The target is a thioesterase domain-containing protein from Aspergillus, and the sequence here may be one domain of it.

Target: MAPPDIALKKRRTRSDYLYHQVHRTRWFDNDMYAHLNNTVYATLFDSIINTYLITHCGMDPFSINNSSPSPTPPSPSSPSSSLTATTTTTTTTPSPSPSTPASQVGIMVNSYCDYFASVSFPDILDLGLRVTKLGSSSVTYEVGVFKQGEEQVKVVGGYTHVFVERGSMRPTREGMEGVVRRGLEGLLVKDNVVGGGGGGSDAAGAASAAGTGRGRAKL

Starting minibinder, 67 residues: MKEFNDYQIYELGKIAETILEVVERDDLDLDDDIPLANPYGGVSLTLKEQKEIFKKRKKLKKEEENQ

A model of the two together, with the target as the first chain:
């Protein structure tokens, strides 16, 4: 881990992230030093990542319980002159096609957190999410934590998921499901930063990862 | 490394195999000394410990086949 990586992280802005979530801090989020407890950041990262997986990647964390897998989402499609509480779901949602129980889950295998400045109750936080590496069965996210009203990033953290079949807990030969990959590609950083060069490397990265993507060679 | 009984080696070894396979397949650059989450247990193991458990599980399977 080179010192320049930390210097780049300190200069993150909200526009470096492709998905955003607001978190209102709570009294219990502070530790005894009146700063946000470090364990709270782990819960915030987990929350924004899983929210994205559920809403944009077709993941259904409740399918293993499977008595009422999801509530009918409200639809804005019905014009109504008085009350629009009636919903009509006419969209073909991608989630119901496989009623198979063999969906994939993400296992967290790595995380880190770089703290540049503190936040505390009653701050309102803006969280930003992006993907920095997308492998065949894995994804590495980055989360930026900002304080509303201030431009400077306060915390940058990372998170690595490995996707496996729910029953076996094994990766598949094909890697993550297509709907998951496509959703995560929507967060993959375009290479417009210094030293990063441009490119939609997500699909090319998967192909080239087989050639250049040796893990740690020292086993 | 922590001492685990044979049952623990079998269970932890399942996850160790998965992690090691994906680390290799996707060329993940993980720190050998940083503990990884274990989704089935409260035990956090480093990548180095995952390698050791994988080897021990493999050895135990061979010993059971020979008896």
């Amino acid at each position: 881990m080179a010192p320049p990586d930390i210097a780049l992280k300190k200069r993150r802005t909200r526009s470096d992230y492709l998905y955003h979530q607001v978190h209102r801090t709570r009294w219990f989020d502070n530790d005894m030093y009146a700063h946000l407890n470090n364990t709270v950041y782990a819960t915030l990262f987990d929350s924004i990542i899983n929210t994205y997986l559920i809403t944009h990647c077709g993941m259904d964390p409740f399918s293993i319980n499977n008595s009422s897998p999801s509530p009918t989402p409200p639809s804005p499609s019905s014009p109504s002159s008085s009350l629009t509480a009636t919903t009509t779901t006419t969209t073909t949602t991608p989630s119901p096609s496989p009623s198979t129980p063999a969906s994939q889950v993400g296992i967290m295998v790595n995380s880190y957190c770089d703290y540049f400045a503190s936040v505390s109750f009653p701050d309102i936080l803006d969280l930003g999410l992006r993907v920095t590496k997308l492998g065949s069965s894995s994804v590495t996210y980055e989360v930026g934590v900002f304080k509303q009203g201030e431009e400077q990033v306060k915390v940058v953290g990372g998170y690595t998921h490995v996707f496996v079949e729910r029953g076996s807990m094994r990766p598949t030969r094909e890697g993550m499901e297509g709907v998951v990959r496509r959703g995560l590609e929507g967060l993959l950083v375009k290479d417009n930063v210094v030293g990063g060069g441009g490119g939609g490397s997500d699909a090319a990265g998967a192909a080239s990862a087989a050639g250049t993507g040796r893990g740690r060679a020292k086993l | 490394m922590k001492e685990f009984n044979d049952y623990q080696i079998y269970e932890l070894g399942k996850i160790a195999e998965t992690i090691l396979e994906v680390v290799e397949r996707d060329d993940l650059d993980l720190d050998d000394d940083i503990p990884l989450a274990n989704p089935y247990g409260g035990v956090s193991l480093t990548l180095k410990e995952q390698k050791e458990i994988f080897k021990k599980r493999k050895k135990l399977k061979k010993e059971e086949e020979n008896q």

The site on the target combines strands, including Ile107 to Asn110, with loops at Gly135 to Ser137 and Met169 to Arg173. The binder meets it with its first helix, its first strand and adjoining loops. All structures and binding effects here come from computation, not experiment.

Each variant mutates the current lead, the best binder so far, and is compared with it.

## Variant 1

Does mutating valine 22 to isoleucine and alanine 37 to methionine favour binding or disfavour it?

Prediction: Disfavours it.

In the starting binder, Val22 on the first helix nestles against target Ser137, Val162 and Pro171, while Ala37 on the first strand touches target Met108. The variant cannot be placed reliably on the target. Either larger side chain might crowd its neighbours, but their effects cannot be separated. The starting design remains the current lead.

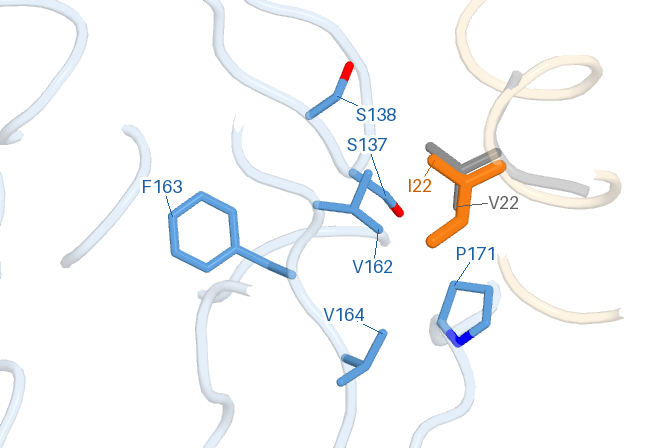
Valine 22 to isoleucine, overlaid on the earlier pose, with the old side chain gray, the new one orange and target residues, including Ser137, Val162 and Pro171, blue. These views use one predicted model apiece and draw its polar contacts as dashes; a bond that most other predictions lack is treated as absent in the text.

## Variant 2

What's the likely effect of mutating isoleucine 34 to threonine?

Prediction: Likely a gain in binding.

Both side chains at this loop position only graze target Asn110, but the binder shifts. Its Ala37 gains packing and a backbone-to-backbone hydrogen bond with target Val109, and its Leu36 replaces its Leu30 against Asn110. The smaller, polar threonine may help indirectly, letting the binder's strand pair with the target's. This becomes the current lead.

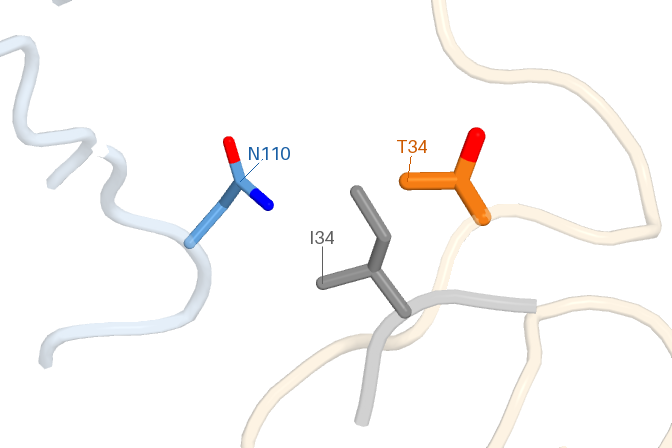
Isoleucine 34 to threonine, beside target Asn110.

## Variant 3

How would binding shift if the binder took on glutamate 17 to glutamine and aspartate 26 to glutamine?

Prediction: It would likely weaken greatly.

On the current lead's first helix, Glu17 forms a salt bridge with target Arg170. Binder Asp26 hydrogen-bonds to the backbone of target Ser136, Ser137 and Ser138, and to the Ser138 side chain. The variant has no dependable bound structure, and losing either negative charge could be responsible. Neither mutation is kept.

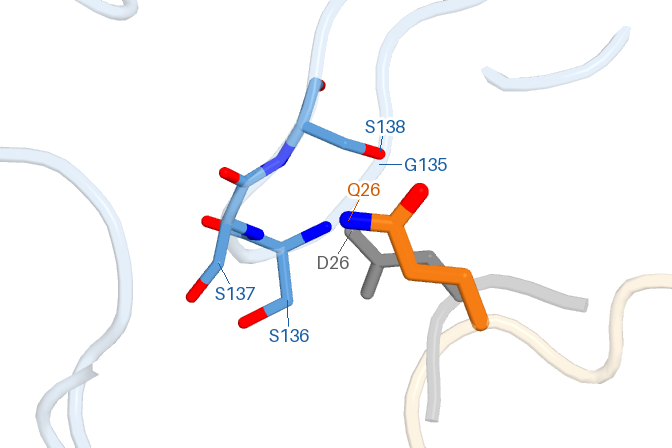
Aspartate 26 to glutamine, overlaid on the earlier pose beside target Gly135 to Ser138.

## Variant 4

With only glutamate 17 to alanine, would the binder hold the target more firmly?

Prediction: No, far less firmly.

Alanine has neither the charge nor the reach that binder Glu17 uses against target Arg170, and the variant's placement becomes uncertain. This single mutation shows that the position matters in the model, probably through that pairing. Glutamate stays.

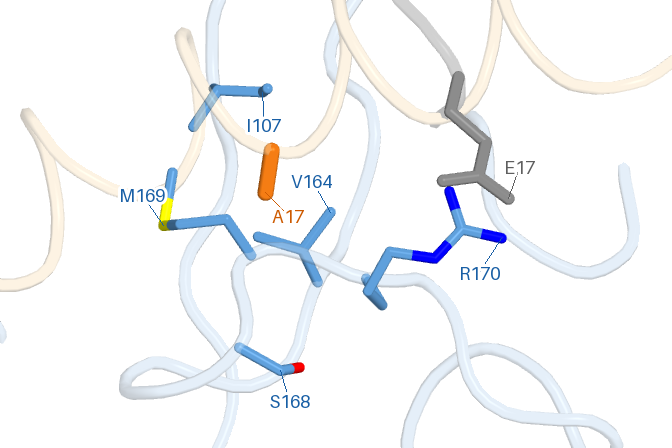
Glutamate 17 to alanine, overlaid on the earlier pose near target Ser168, Met169 and Arg170.

## Variant 5

Does mutating lysine 14 to tryptophan favour binding or disfavour it?

Prediction: Disfavours it.

Lys14, on the binder's first helix, only brushes target Ser168 and Arg170. Tryptophan lies against target Met169, but binder Ile15 loses its contact there, and binder Thr18 loses its hydrogen bond to Arg170. Although some packing appears elsewhere, the bulky ring seems to displace more than it contributes. The current lead stands.

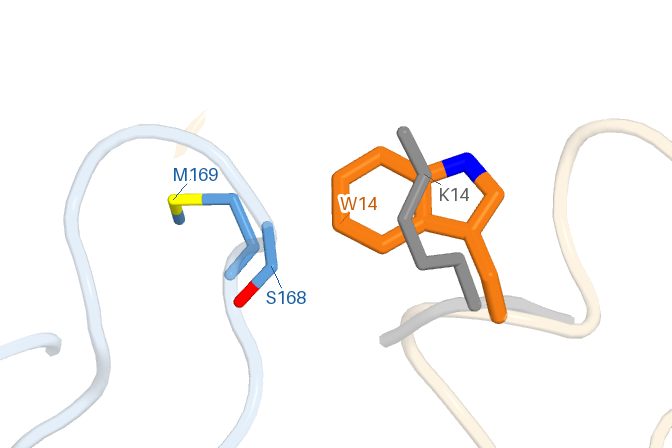
Lysine 14 to tryptophan, near target Ser168 and Met169.

## Variant 6

What's the likely effect of mutating leucine 30 to phenylalanine and alanine 37 to aspartate?

Prediction: Likely a gain in binding.

Binder Leu30, in a loop, has no lasting contact in the current lead, whereas phenylalanine reaches target Asn110 and Thr160. Binder Asp37 keeps alanine's packing against target Met108 and Val109 and its backbone hydrogen bond. The broad aromatic ring is a plausible source of the gain, but neither mutation is tested alone. Both are carried forward.

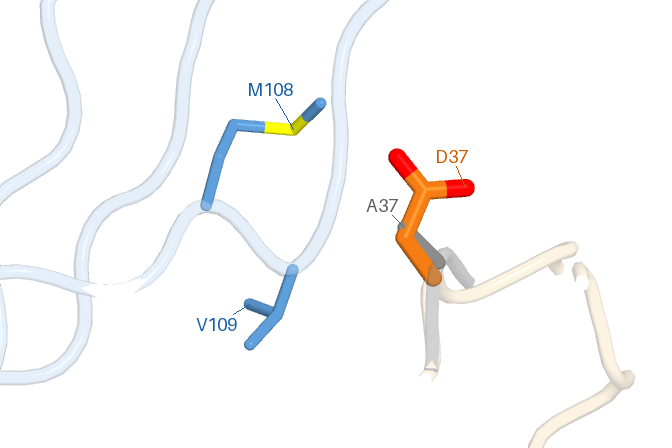
Alanine 37 to aspartate beside target Met108 and Val109, with the old binder overlaid on the new pose.

## Variant 7

How would binding shift with arginine 25 to methionine and aspartate 26 to alanine?

Prediction: It would likely weaken sharply.

At the end of the binder's first helix, Arg25 hydrogen-bonds to the backbone of target Thr172, and binder Asp26 engages target Ser136 to Ser138. Neither nonpolar replacement can make those side-chain bonds, which may explain why no convincing bound arrangement emerges. Both mutations are dropped.

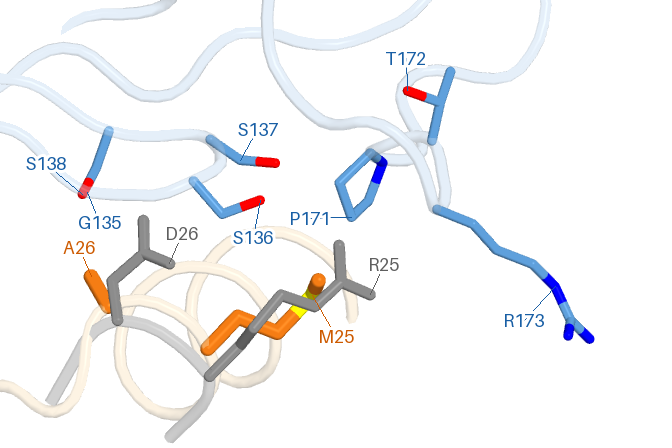
Aspartate 26 to alanine and arginine 25 to methionine, overlaid on the earlier pose near target Gly135 to Ser138 and Pro171 to Arg173.

## Variant 8

Given arginine 25 to tyrosine and phenylalanine 30 to histidine, would the binder hold on more firmly?

Prediction: No, much less firmly.

The variant's position on the target is unresolved. Tyrosine may be too rigid to reproduce arginine's bond to target Thr172, and the smaller, more polar histidine may fit less well against target Asn110 and Thr160. Either could cause the loss, and the current lead is unchanged.

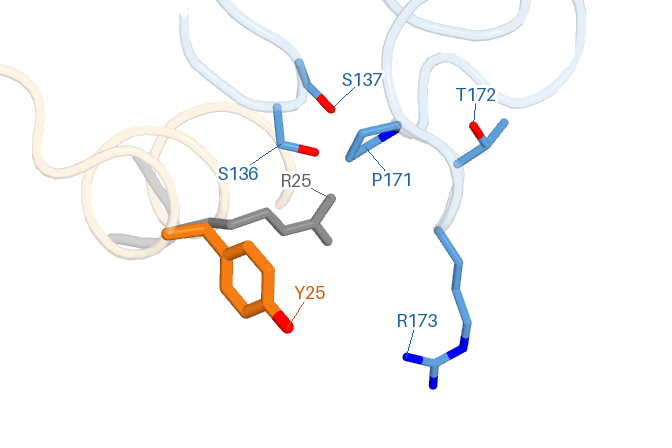
Arginine 25 to tyrosine, near target Ser137, Thr172 and Arg173.

## Variant 9

Does mutating threonine 34 to isoleucine and aspartate 37 to alanine favour binding or disfavour it?

Prediction: Disfavours it.

Both positions return to their starting residues with their own contacts unchanged, but the backbone of binder Pro35 loses a hydrogen bond to target Asn110. Binder Phe30 is still present, so it does not explain the current lead's advantage by itself. The binder keeps Thr34 and Asp37.

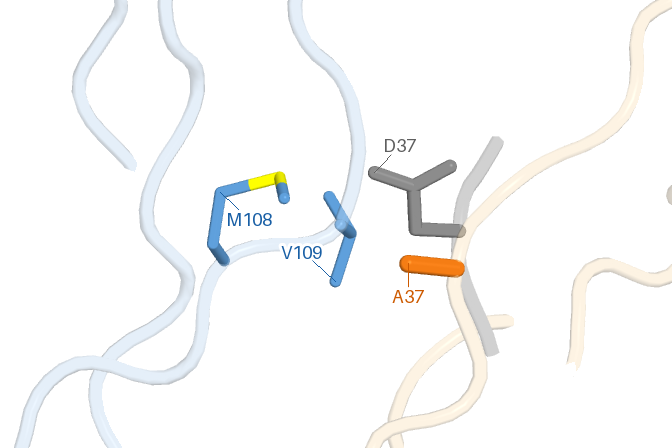
Aspartate 37 to alanine, beside target Met108 and Val109.

## Variant 10

What's the likely effect of mutating isoleucine 15 to methionine and aspartate 37 to asparagine?

Prediction: Likely stronger binding.

On the binder's first helix, Met15 rests against target Met169 as isoleucine does. Binder Asn37 keeps the pairing with target Val109 and exchanges packing against target Met108 for a hydrogen bond to its backbone. Asparagine's amide can donate a hydrogen bond where charged aspartate cannot, which may explain the gain, though flexible methionine could also contribute. Both join the current lead.

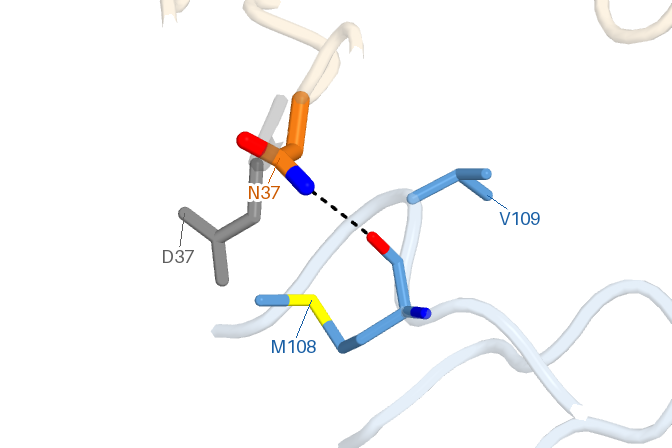
Aspartate 37 to asparagine, beside target Met108 and Val109.

## Variant 11

How would binding shift if the binder took on glutamate 11 to glutamine and serine 44 to proline?

Prediction: It would probably not shift.

Position 11 lies on the binder's first helix and position 44 on its second strand. Neither touches the target consistently, before or after, which may be why a lost charge and a stiffer backbone are tolerated. Neither mutation is adopted.

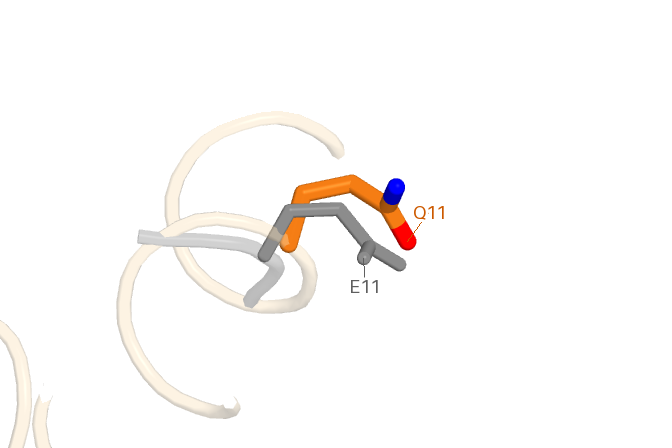
Glutamate 11 to glutamine, with no target residue close enough to draw.

## Variant 12

With glutamate 11 to glutamine and glycine 41 to valine, would the binder hold the target more firmly?

Prediction: No, less firmly.

Neither the helix position nor the loop position makes lasting target contact in either design, so contacts do not explain the loss. Since binder Gln11 is tolerated in variant 11, valine is the likelier cause. The current lead stands.

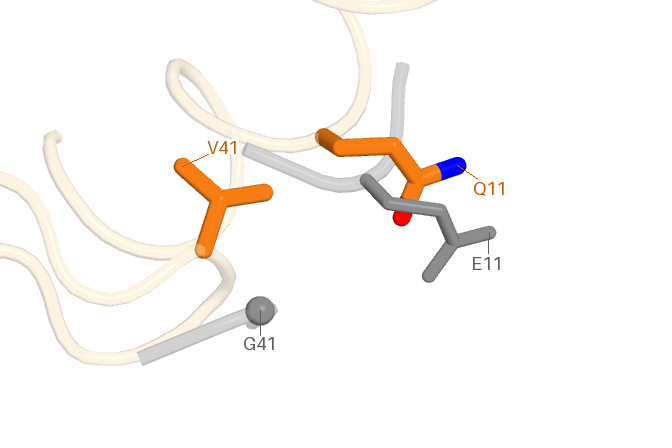
Glutamate 11 to glutamine and glycine 41 to valine, with no target residue near enough to show.

## Variant 13

Does mutating glutamate 21 to phenylalanine and phenylalanine 30 to glutamate favour binding or disfavour it?

Prediction: Strongly disfavours it.

On the binder's first helix, Phe21 still touches target Pro171 but gives up glutamate's salt bridge with target Arg170. Binder Glu30 loses the ring's packing against target Asn110 and Thr160. Binder Thr18 and Pro35 also lose hydrogen bonds, while binder Arg25 gains one to the backbone of target Arg173. The exchange seems to mismatch both sites, and it is discarded.

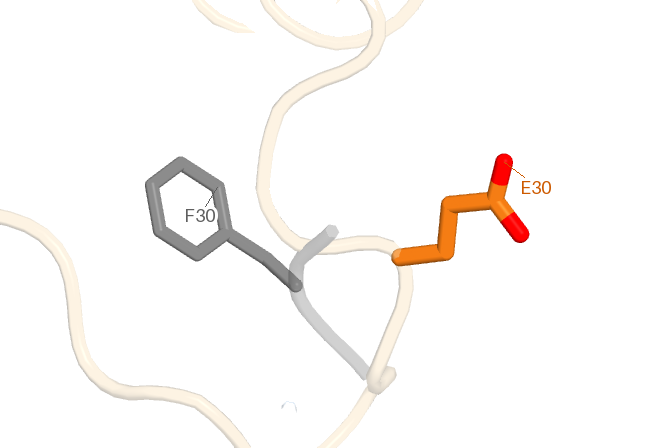
Phenylalanine 30 to glutamate, with the old binder overlaid on the new pose and no target residue close enough to draw.

## Variant 14

What's the likely effect of mutating threonine 34 to isoleucine and asparagine 37 to alanine?

Prediction: Likely a loss in binding.

Binder position 34 still only skims target Asn110. Binder Ala37 preserves the backbone pairing with target Val109 but loses the hydrogen bond to target Met108. That fits a useful role for the amide, although isoleucine may share the cost. Neither mutation is kept.

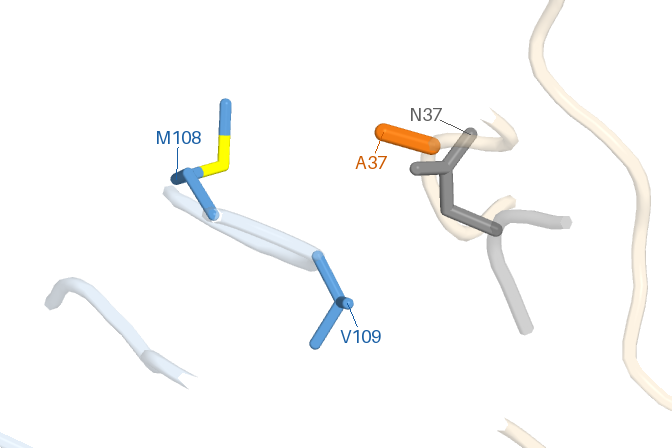
Asparagine 37 to alanine, beside target Met108 and Val109.

## Variant 15

How would binding shift with aspartate 27 to asparagine and leucine 28 to tryptophan?

Prediction: It would likely weaken greatly.

In this binder loop, position 27 keeps its backbone hydrogen bond to target Lys133. Binder Leu28 touches target Lys133 and Ser138, whereas tryptophan spreads across target Val109, Ser138, Thr160 and Val162 and hydrogen-bonds to Ser138. Meanwhile, binder Phe30 loses contact with Thr160, and binder Asp26 trades packing for a hydrogen bond at target Ser136. The large ring may disturb its neighbours, but the lost negative charge near Lys133 could matter too. Both mutations are dropped.

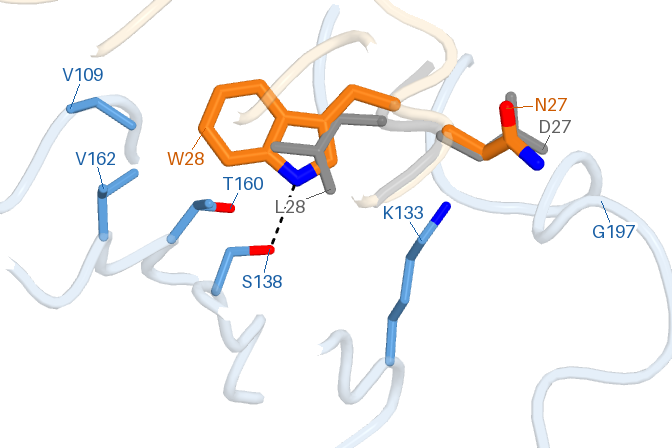
Leucine 28 to tryptophan and aspartate 27 to asparagine near target Val109, Lys133, Ser138, Thr160 and Val162, with the old binder overlaid on the new pose.

## Variant 16

With glycine 42 to aspartate, would the binder hold on more firmly?

Prediction: No, about as firmly as before.

Neither residue at this second-strand position engages the target steadily, so the added charge appears to have no partner there. The current lead keeps glycine.

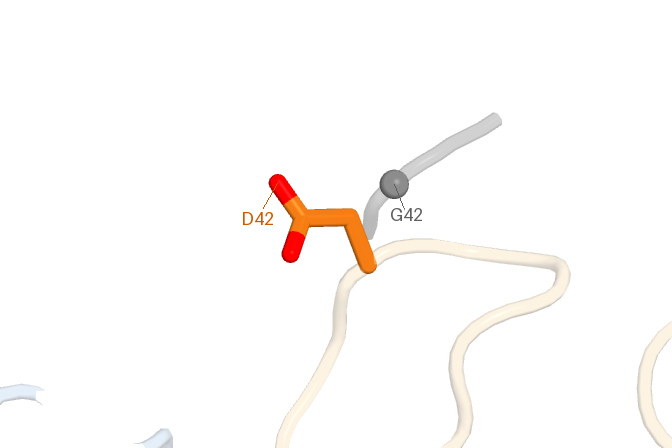
Glycine 42 to aspartate, with no target residue near enough to show.

## Variant 17

Does mutating glycine 41 to valine alone favour binding or disfavour it?

Prediction: Disfavours it.

This mutation is enough to cause a loss like that in variant 12, again with no target contact to explain it. The binder's loop may need a backbone shape that glycine adopts easily and branched valine resists. Glycine stays.

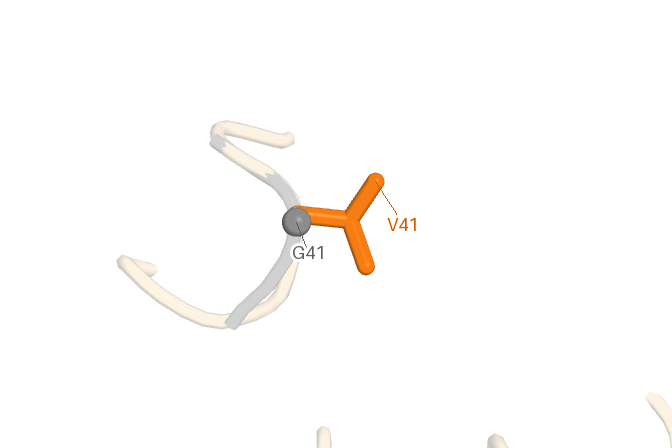
Glycine 41 to valine, with no target residue close enough to draw.

## What the target wants

The best design is variant 10, predicted to bind far better than the start. It carries isoleucine 15 to methionine, leucine 30 to phenylalanine, isoleucine 34 to threonine and alanine 37 to asparagine, and its interface is modelled with confidence.

Final binder: MKEFNDYQIYELGKMAETILEVVERDDLDFDDDTPLNNPYGGVSLTLKEQKEIFKKRKKLKKEEENQ

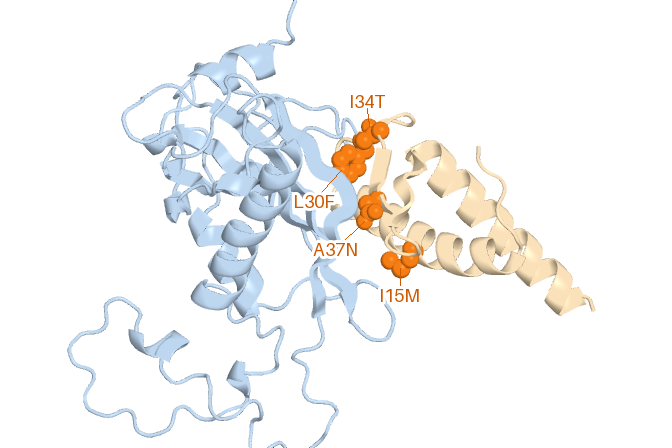
The whole final complex, with the target pale blue, the binder pale orange and side chains that differ from the start as orange spheres.

Along the binder's first helix, the predictions favour glutamates at 17 and 21 facing target Arg170, Arg25 reaching the backbone of target Thr172, and a short, acidic Asp26 bonding to target Ser136 to Ser138. Of these, only Glu17 is tested alone. Nonpolar side chains complete this face, with binder Met15 against target Met169 and a compact Val22 against target Val162 and Pro171.

Beyond the helix, the favoured binder combines an aromatic Phe30 against target Asn110 and Thr160, a small, polar Thr34, and an Asn37 that pairs with target Val109 and bonds to the backbone of target Met108. Binder Gly41 is preferred to valine even without steady target contact.

The predictions argue against stripping the helix of its charged contacts, and against variants with added bulk at binder positions 14, 22 or 28, though the last two change only alongside other mutations. New contacts appear most useful when they leave the existing ones intact.